The target was a phage tail assembly protein: METITLTKAITVKGKEVDKIELDFNSVTGQDMINAETEARAAGDQSPSVLLSMKYQAALAAKIIGISYDDVIGLPGEDFKKIVLPVANFLLS

The starting binder was a nanobody, numbered sequentially along its chain: EVQLVESGGGLVQPGRSLTLSCAASGFAVSDYNLGWYRQAPGKQRELVAAIIIDEPLYADSVKGRFTISRDNAKNSIYLQMNSLRPEDTALYYCAATHLRTFKGYWGQGTQVTVSS

The predicted pose of the binder on its target:
Amino acid sequence: METITLTKAITVKGKEVDKIELDFNSVTGQDMINAETEARAAGDQSPSVLLSMKYQAALAAKIIGISYDDVIGLPGEDFKKIVLPVANFLLS
Amino acid sequence: EVQLVESGGGLVQPGRSLTLSCAASGFAVSDYNLGWYRQAPGKQRELVAAIIIDEPLYADSVKGRFTISRDNAKNSIYLQMNSLRPEDTALYYCAATHLRTFKGYWGQGTQVTVSS
Repeated sequence: METITLTKAITVKGKEVDKIELDFNSVTGQDMINAETEARAAGDQSPSVLLSMKYQAALAAKIIGISYDDVIGLPGEDFKKIVLPVANFLLS
Repeated sequence: EVQLVESGGGLVQPGRSLTLSCAASGFAVSDYNLGWYRQAPGKQRELVAAIIIDEPLYADSVKGRFTISRDNAKNSIYLQMNSLRPEDTALYYCAATHLRTFKGYWGQGTQVTVSS
């Protein structure tokens, strides 16, 4: 589990939060397959989806419980804080 | 036209080092997330090292032994492999995914064999 402090608060399930928890223990293979599908629908053409920030963002959105669009709409600093732990999880 | 060409593979004894190189043409490596994958016989291809948004990341099996780097002037990516083990034997591929368009490319691979 990793706790991320955001520079700007976001709304998660009706609550405004400036800290999010990335719980990788809850991730299923179905979540990963769904994230690949969403990344491809958003324009990812890479056969190497693990390097794709679209895939990383789609999986992060599922873990956090917000939309893909909410993740990609984050300030760049917050976006990096979220996708890098996901990329690291995919490598582990 | 985009091309990734790996080199530097070979046969080495356990405990020794190798440096893999990947020369890119047709694009600037600075515009891409970059990775080294490997595929051992009978196994699926796995990502072992990556540069994601300029941050180097490593699989647990290679942490502390492998180092990924990028040289923008030479338009190349490198994998320094130290303390090689027989289980590192694999075909090694470099890969690139564009930071903004998400278009991706693979190299053809270079063989690394770690054996007594």

All structures and binding outcomes here were predicted by computation rather than measured.

The first step was G35L/E55Y/F102N. In the starting binder, Gly35 grazed target Leu51 and Glu55 rested on target Leu84, while Phe102 met target Met53 and Lys54 and shared a backbone hydrogen bond with target Ser46. Predicted binding under these edits was severely impaired. No reliable pose emerged, so contacts could not explain the loss, and the starting binder remained the current lead.

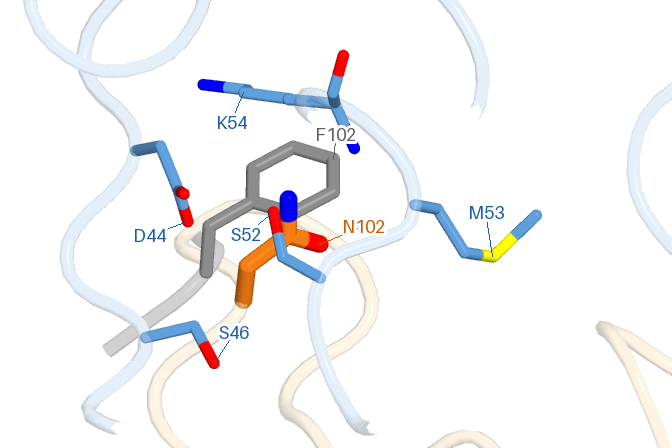
F102N is shown near target Ser46, Met53 and Lys54, with the old side chain gray, the new one orange and target residues blue. Throughout, dashed lines are the polar contacts of just the one model drawn; the text counts only contacts that most of the models share.

I52K/A95I/L99D changed Ile52, which lay against target Leu51 and Leu84, Ala95, which brushed target Leu51, and Leu99, which touched target Met53. The modeled complex suggested that the edits loosened binding, and they were dropped. The pose was uncertain, though placing charges against nonpolar side chains may have been costly.

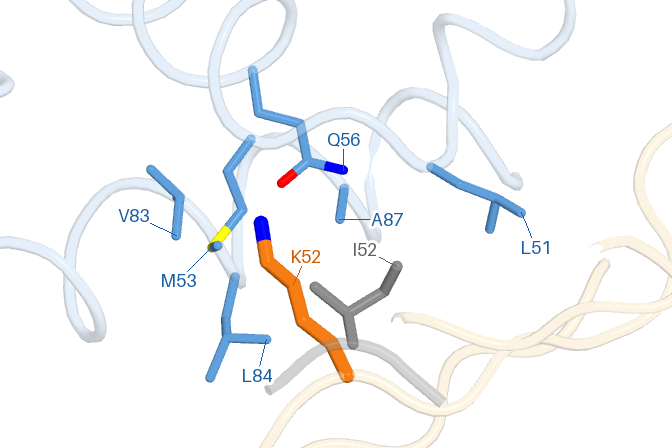
I52K is overlaid on the earlier pose, near target Leu51 and Leu84.

Next came Y58H/T97I/F102S. Tyr58 had skimmed target Asn88 and Leu91, Thr97 had hydrogen-bonded to target Ser46, and Phe102 had leaned on target Met53 and Lys54. When the edits were modeled, the complex was stabilized, and this variant became the current lead. His58 grazed target Leu91, and Ile97 met target Ser46, Pro47 and Leu51. Ser102 kept the backbone bond and added a hydrogen bond to target Asp44, a plausible benefit that this step did not isolate.

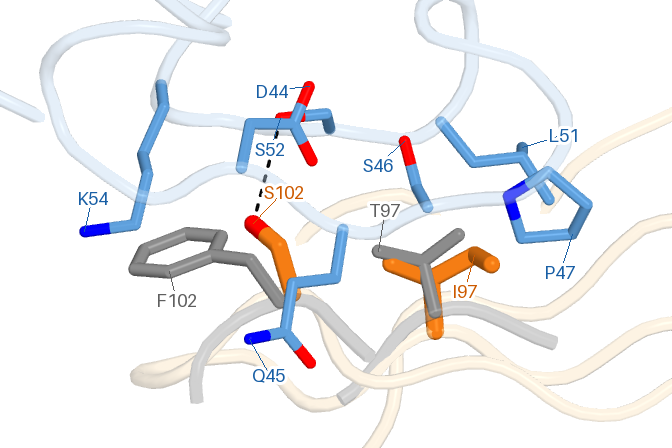
F102S and T97I are shown with target Asp44, Ser46, Pro47 and Leu51.

N33D altered the CDR1 asparagine that hydrogen-bonded to the backbone of target Leu51. With this edit, the binder was predicted to bind far more loosely, so Asn33 stayed. The variant could not be placed reliably. Aspartate matches asparagine in size but is charged and lacks its hydrogen-bond donor, which suggested that the amide mattered.

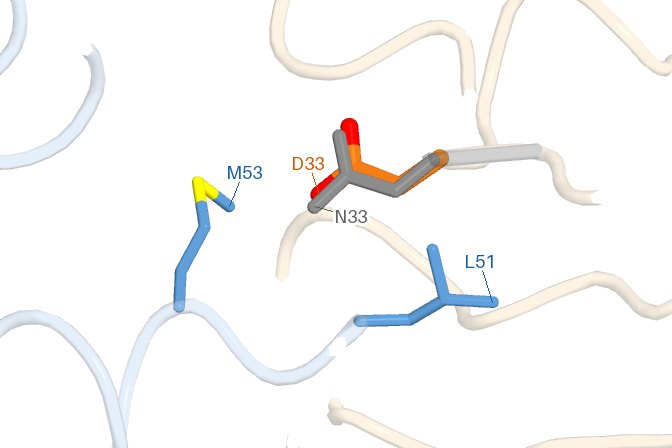
N33D is shown beside target Leu51 and Met53.

I97D/L99I/S102F lay within CDR3, where Ile97 touched target Ser46, Pro47 and Leu51, Leu99 touched target Met53, and Ser102 bonded to target Asp44 and Ser46. In the model, the variant bound less favorably than the current lead and was set aside. Asp97 hydrogen-bonded to target Ser46, Ile99 still met Met53, and Phe102 traded target Asp44 for Lys54. Losing that polar contact, or adding a charge near Leu51, may have hurt.

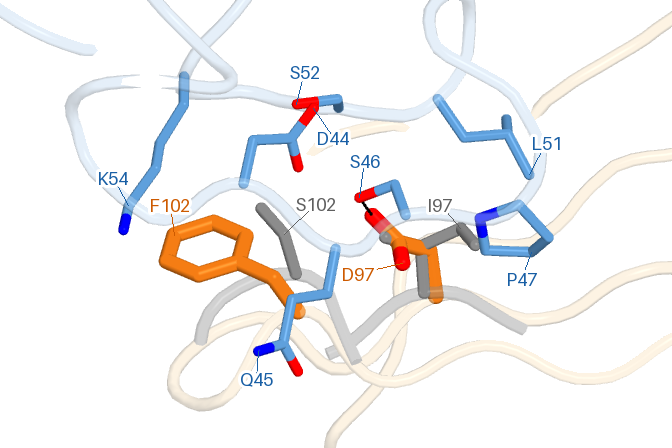
S102F and I97D are shown with target Asp44, Ser46, Leu51 and Lys54.

I97T restored threonine where isoleucine had pressed against target Ser46, Pro47 and Leu51. The variant was expected to surpass the current lead in binding, and replaced it. Of those contacts, Thr97 kept only Leu51, so a smaller, more polar side chain apparently suited this target loop. The earlier gain therefore probably came from Y58H, F102S or both.

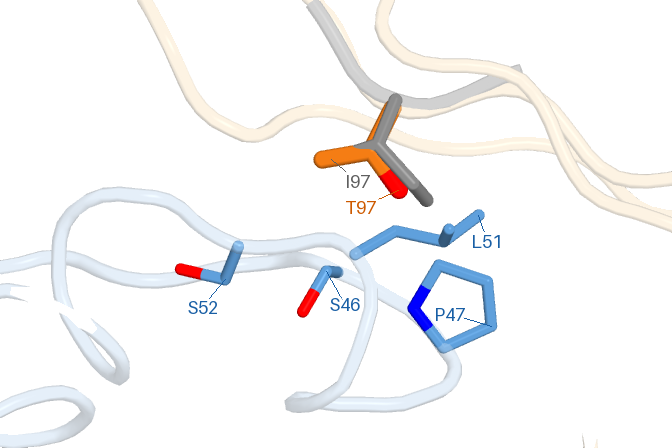
I97T is shown against target Ser46, Pro47 and Leu51.

I53L/T97N/S102F replaced Ile53, which lay on target Met53 and Lys80, Thr97, on target Leu51, and Ser102, which met target Asp44, Ser46 and Lys54. Predicted binding was impaired, and the edits were discarded. Leu53 kept the same partners and Asn97 gained a hydrogen bond to target Ser46. Phe102 reached target Met53 but lost Asp44 and the backbone bond to Ser46, one possible cause of the decline.

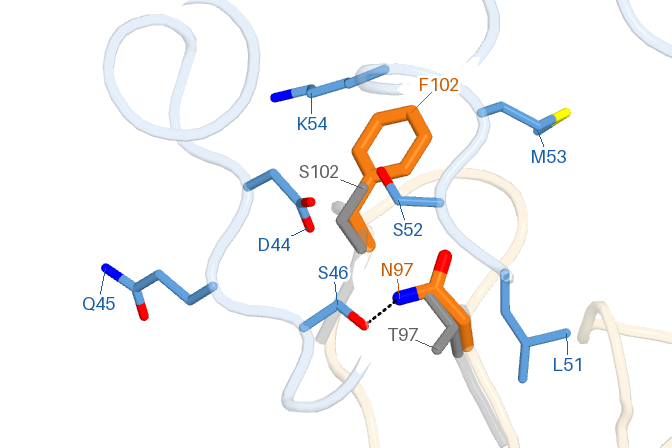
S102F and T97N are shown with target Ser46, Leu51, Met53 and Lys54.

H58M changed a CDR2 residue in only glancing contact with target Leu91. The modeled complex suggested essentially unchanged binding, and His58 was retained. Met58 was equally peripheral, which probably explained the tolerance. New contacts from binder Thr97 and Ser102 to target Ser52 brought no evident benefit.

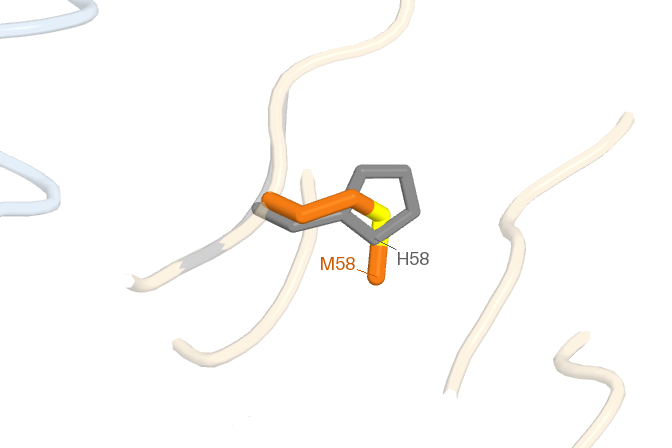
H58M is shown with no target residue close enough to draw.

N33A/A59L/L99M involved Asn33, bonded to the backbone of target Leu51, along with Ala59 and Leu99, which touched target Leu91 and Met53 respectively. When it was modeled, the complex was destabilized, and the current lead stood. Leu59 and Met99 kept those partners, but Ala33 only brushed Leu51, and binder Ile52 lost contact with target Leu51 and Ala87. The missing hydrogen bond was a likely contributor, though it was not tested alone here.

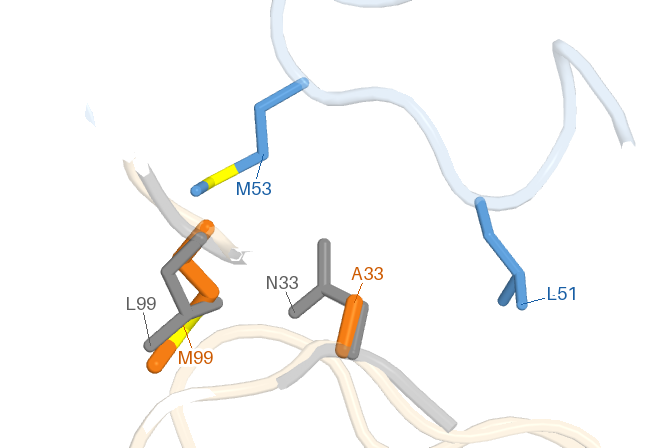
N33A and L99M are shown beside target Leu51 and Met53.

K103R exchanged a CDR3 lysine that had no lasting contact with the target. With arginine in place, the binder was predicted to bind about as before, and Lys103 stayed. Arg103 found no steady partner either, although binder Ser102 gained hydrogen bonds to target Asp44 and Ser52. A swap that conserved charge outside the interface presumably mattered little.

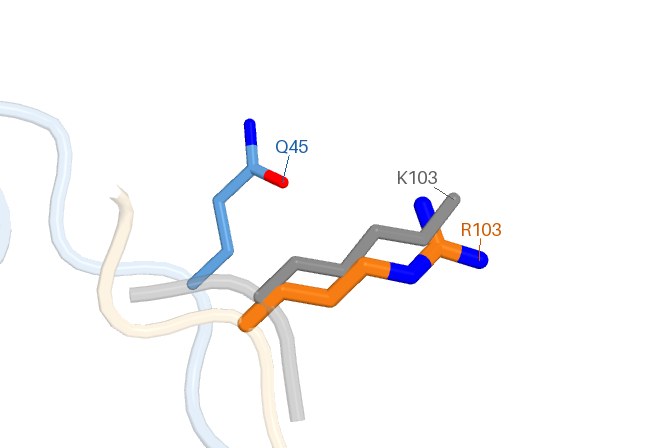
K103R is shown near target Gln45.

S102N replaced the serine that sat against target Asp44 and Lys54 and paired with the backbone of target Ser46. The modeled variant bound less favorably than the current lead and was not kept. Asn102 preserved those contacts and added hydrogen bonds to target Asp44 and Ser52, so the contacts did not account for the loss.

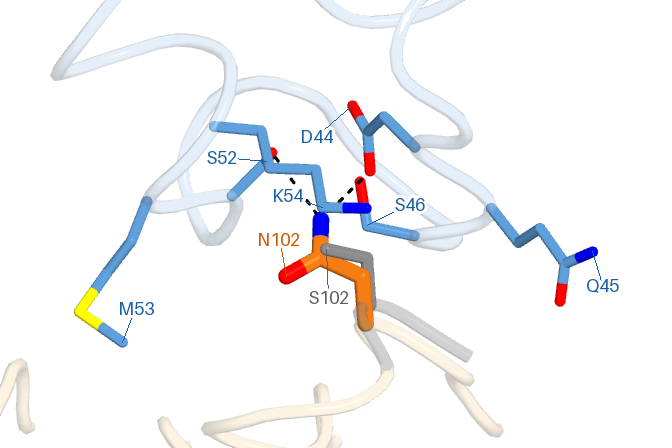
S102N is shown among target Asp44, Ser46, Ser52 and Lys54.

L99H changed the CDR3 leucine resting on target Met53. Given this edit, the variant was expected to outdo the current lead in binding, and it was carried forward. His99 still met Met53, while binder Asn33 settled against target Leu51, and binder Thr97 and Ser102 engaged target Ser52, the latter through a hydrogen bond. The flat, polar ring may have suited methionine while seating the neighboring residues better.

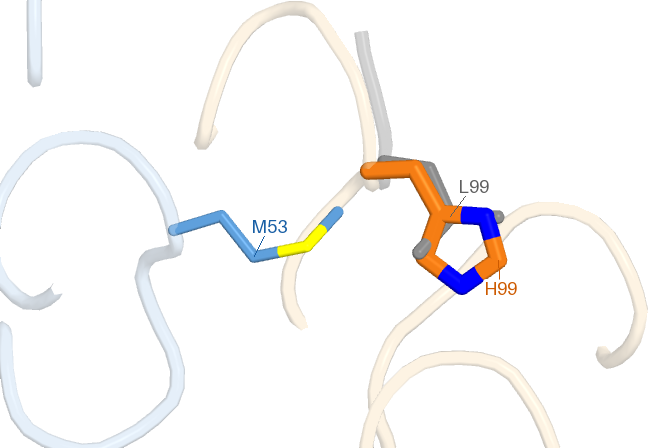
L99H is shown against target Met53.

The next step was N33Y/L34D/S102G. Asn33 had held target Leu51, Leu34 had grazed it, and Ser102 had contacted target Asp44, Ser46, Ser52 and Lys54. Computed binding was greatly impaired, and the edits were rejected. Without a trustworthy pose the cause remained open: tyrosine may have crowded Leu51, aspartate may have disturbed the nanobody's core, and glycine offered no hydroxyl.

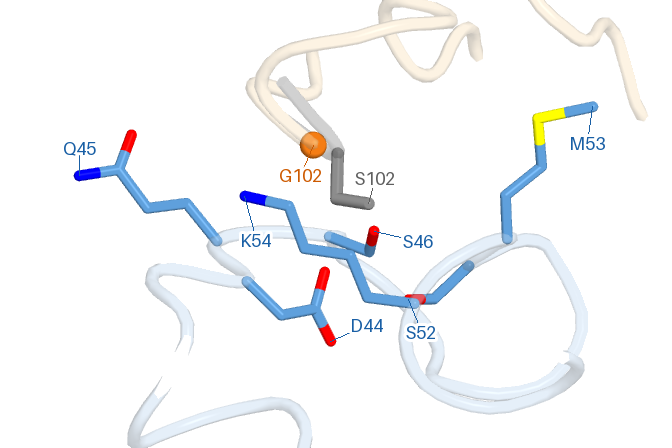
S102G is shown among target Asp44, Ser46, Ser52 and Lys54.

L57W replaced the CDR2 leucine lying against target Ala87, Asn88 and Leu91. Modeling suggested that it loosened binding sharply, so Leu57 remained. No dependable pose was found, but tryptophan was plausibly too large to sit against this helix.

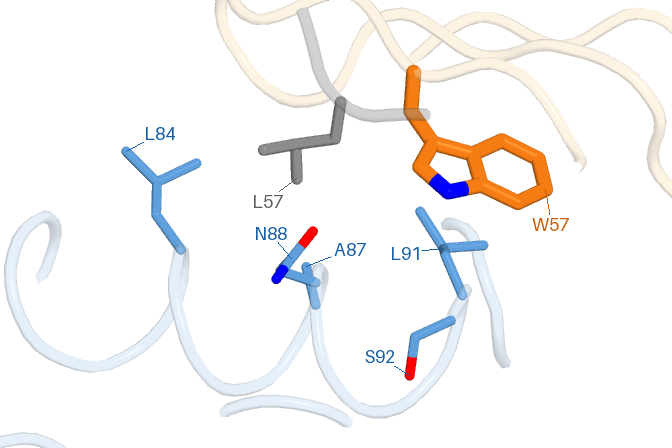
L57W is shown beside target Ala87, Asn88 and Leu91.

S102W altered the serine that hydrogen-bonded to target Ser46 and Ser52 and touched target Asp44 and Lys54. When it was modeled, the complex was strongly destabilized, and serine was kept. Trp102 retained the backbone bond and lay on target Met53 and Lys54, but lost Asp44 and Ser52. Binder Asn33 and Thr97 also lost their close fit against target Leu51, suggesting that the bulky ring shifted its neighbors.

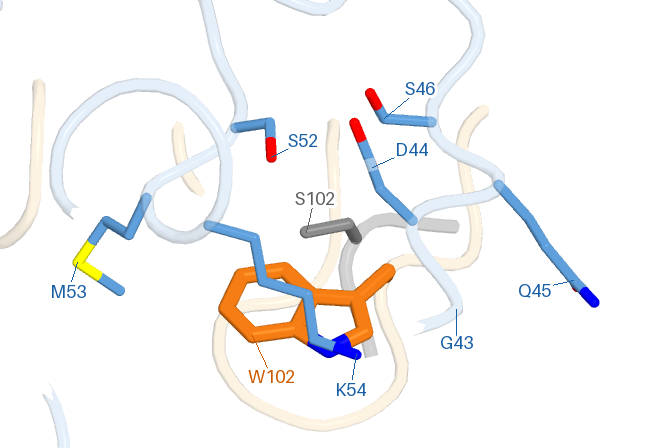
S102W is shown with target Asp44, Ser46, Met53 and Lys54.

G35R added a side chain where glycine had lightly touched target Leu51. With this edit, the binder was predicted to bind much more loosely, and Gly35 stayed. The pose was unresolved, but a long, charged side chain probably left Leu51 too little room. Crowding would also fit the first step, which included G35L.

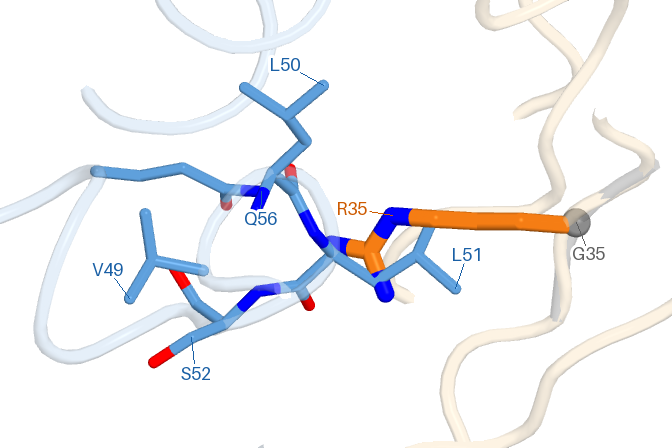
G35R is overlaid on the earlier pose, near target Leu50, Leu51 and Ser52.

T97H replaced the threonine nestled against target Leu51 and Ser52. In the computed complex, the variant bound less favorably than the current lead and was dropped. His97 kept both contacts, reached target Ser46 and hydrogen-bonded to target Asp44. However, binder Asn33 no longer fitted closely against Leu51, and binder Ser102 lost its bond to Ser52, so the larger ring seemed to gain contacts at its neighbors' expense.

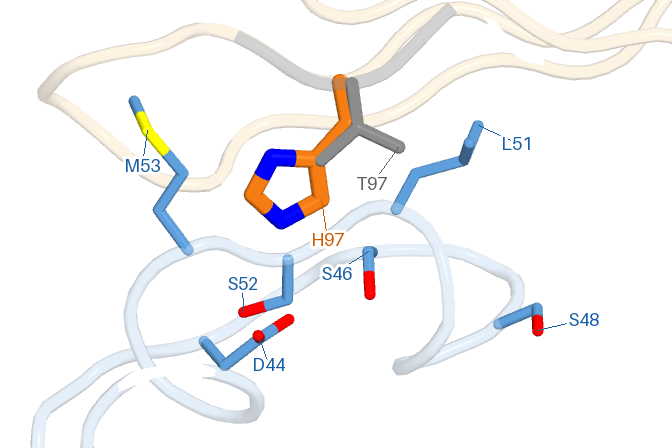
T97H is shown with target Asp44, Ser46, Leu51 and Ser52.

The best design overall carried Y58H/L99H/F102S, had a confidently modeled interface, and was predicted to bind far better than the starting binder: EVQLVESGGGLVQPGRSLTLSCAASGFAVSDYNLGWYRQAPGKQRELVAAIIIDEPLHADSVKGRFTISRDNAKNSIYLQMNSLRPEDTALYYCAATHHRTSKGYWGQGTQVTVSS

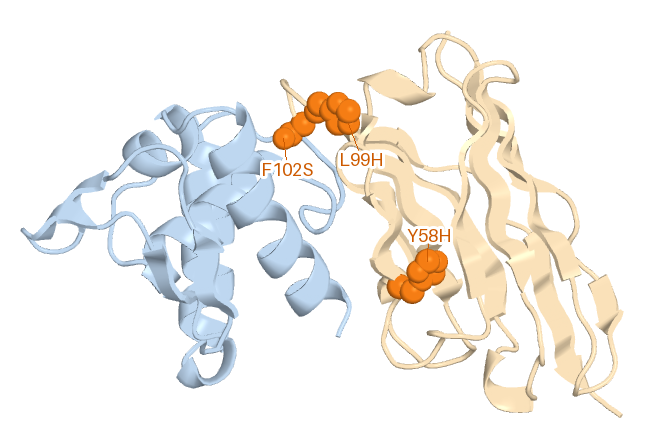
The final complex is shown with the target pale blue, the binder pale orange and side chains that differ from the start as orange spheres.

The predictions favored a binder that closely surrounded target Leu51 and its loop. Binder Asn33 supplied an amide to that residue's backbone, Tyr37, Leu47, Ile52 and Thr97 gathered around it, and Gly35 appeared to leave it room. Binder Tyr37 and Trp106 also met target Ser48, although neither was varied. Along the target helix bearing Leu84, Ala87 and Leu91, the favored design used medium-sized aliphatic side chains, Ile52 and Leu57.

In CDR3, the models preferred compact threonine at 97 to isoleucine or histidine, histidine at 99 to leucine against target Met53, and serine at 102 to asparagine or tryptophan beside target Asp44, Ser46 and Ser52. Binder positions 58 and 103 tolerated the single edits tried. The predictions argued against replacing the amide at 33 or adding bulk at 35, 57, 97 or 102, even where a larger side chain offered extra hydrogen bonds.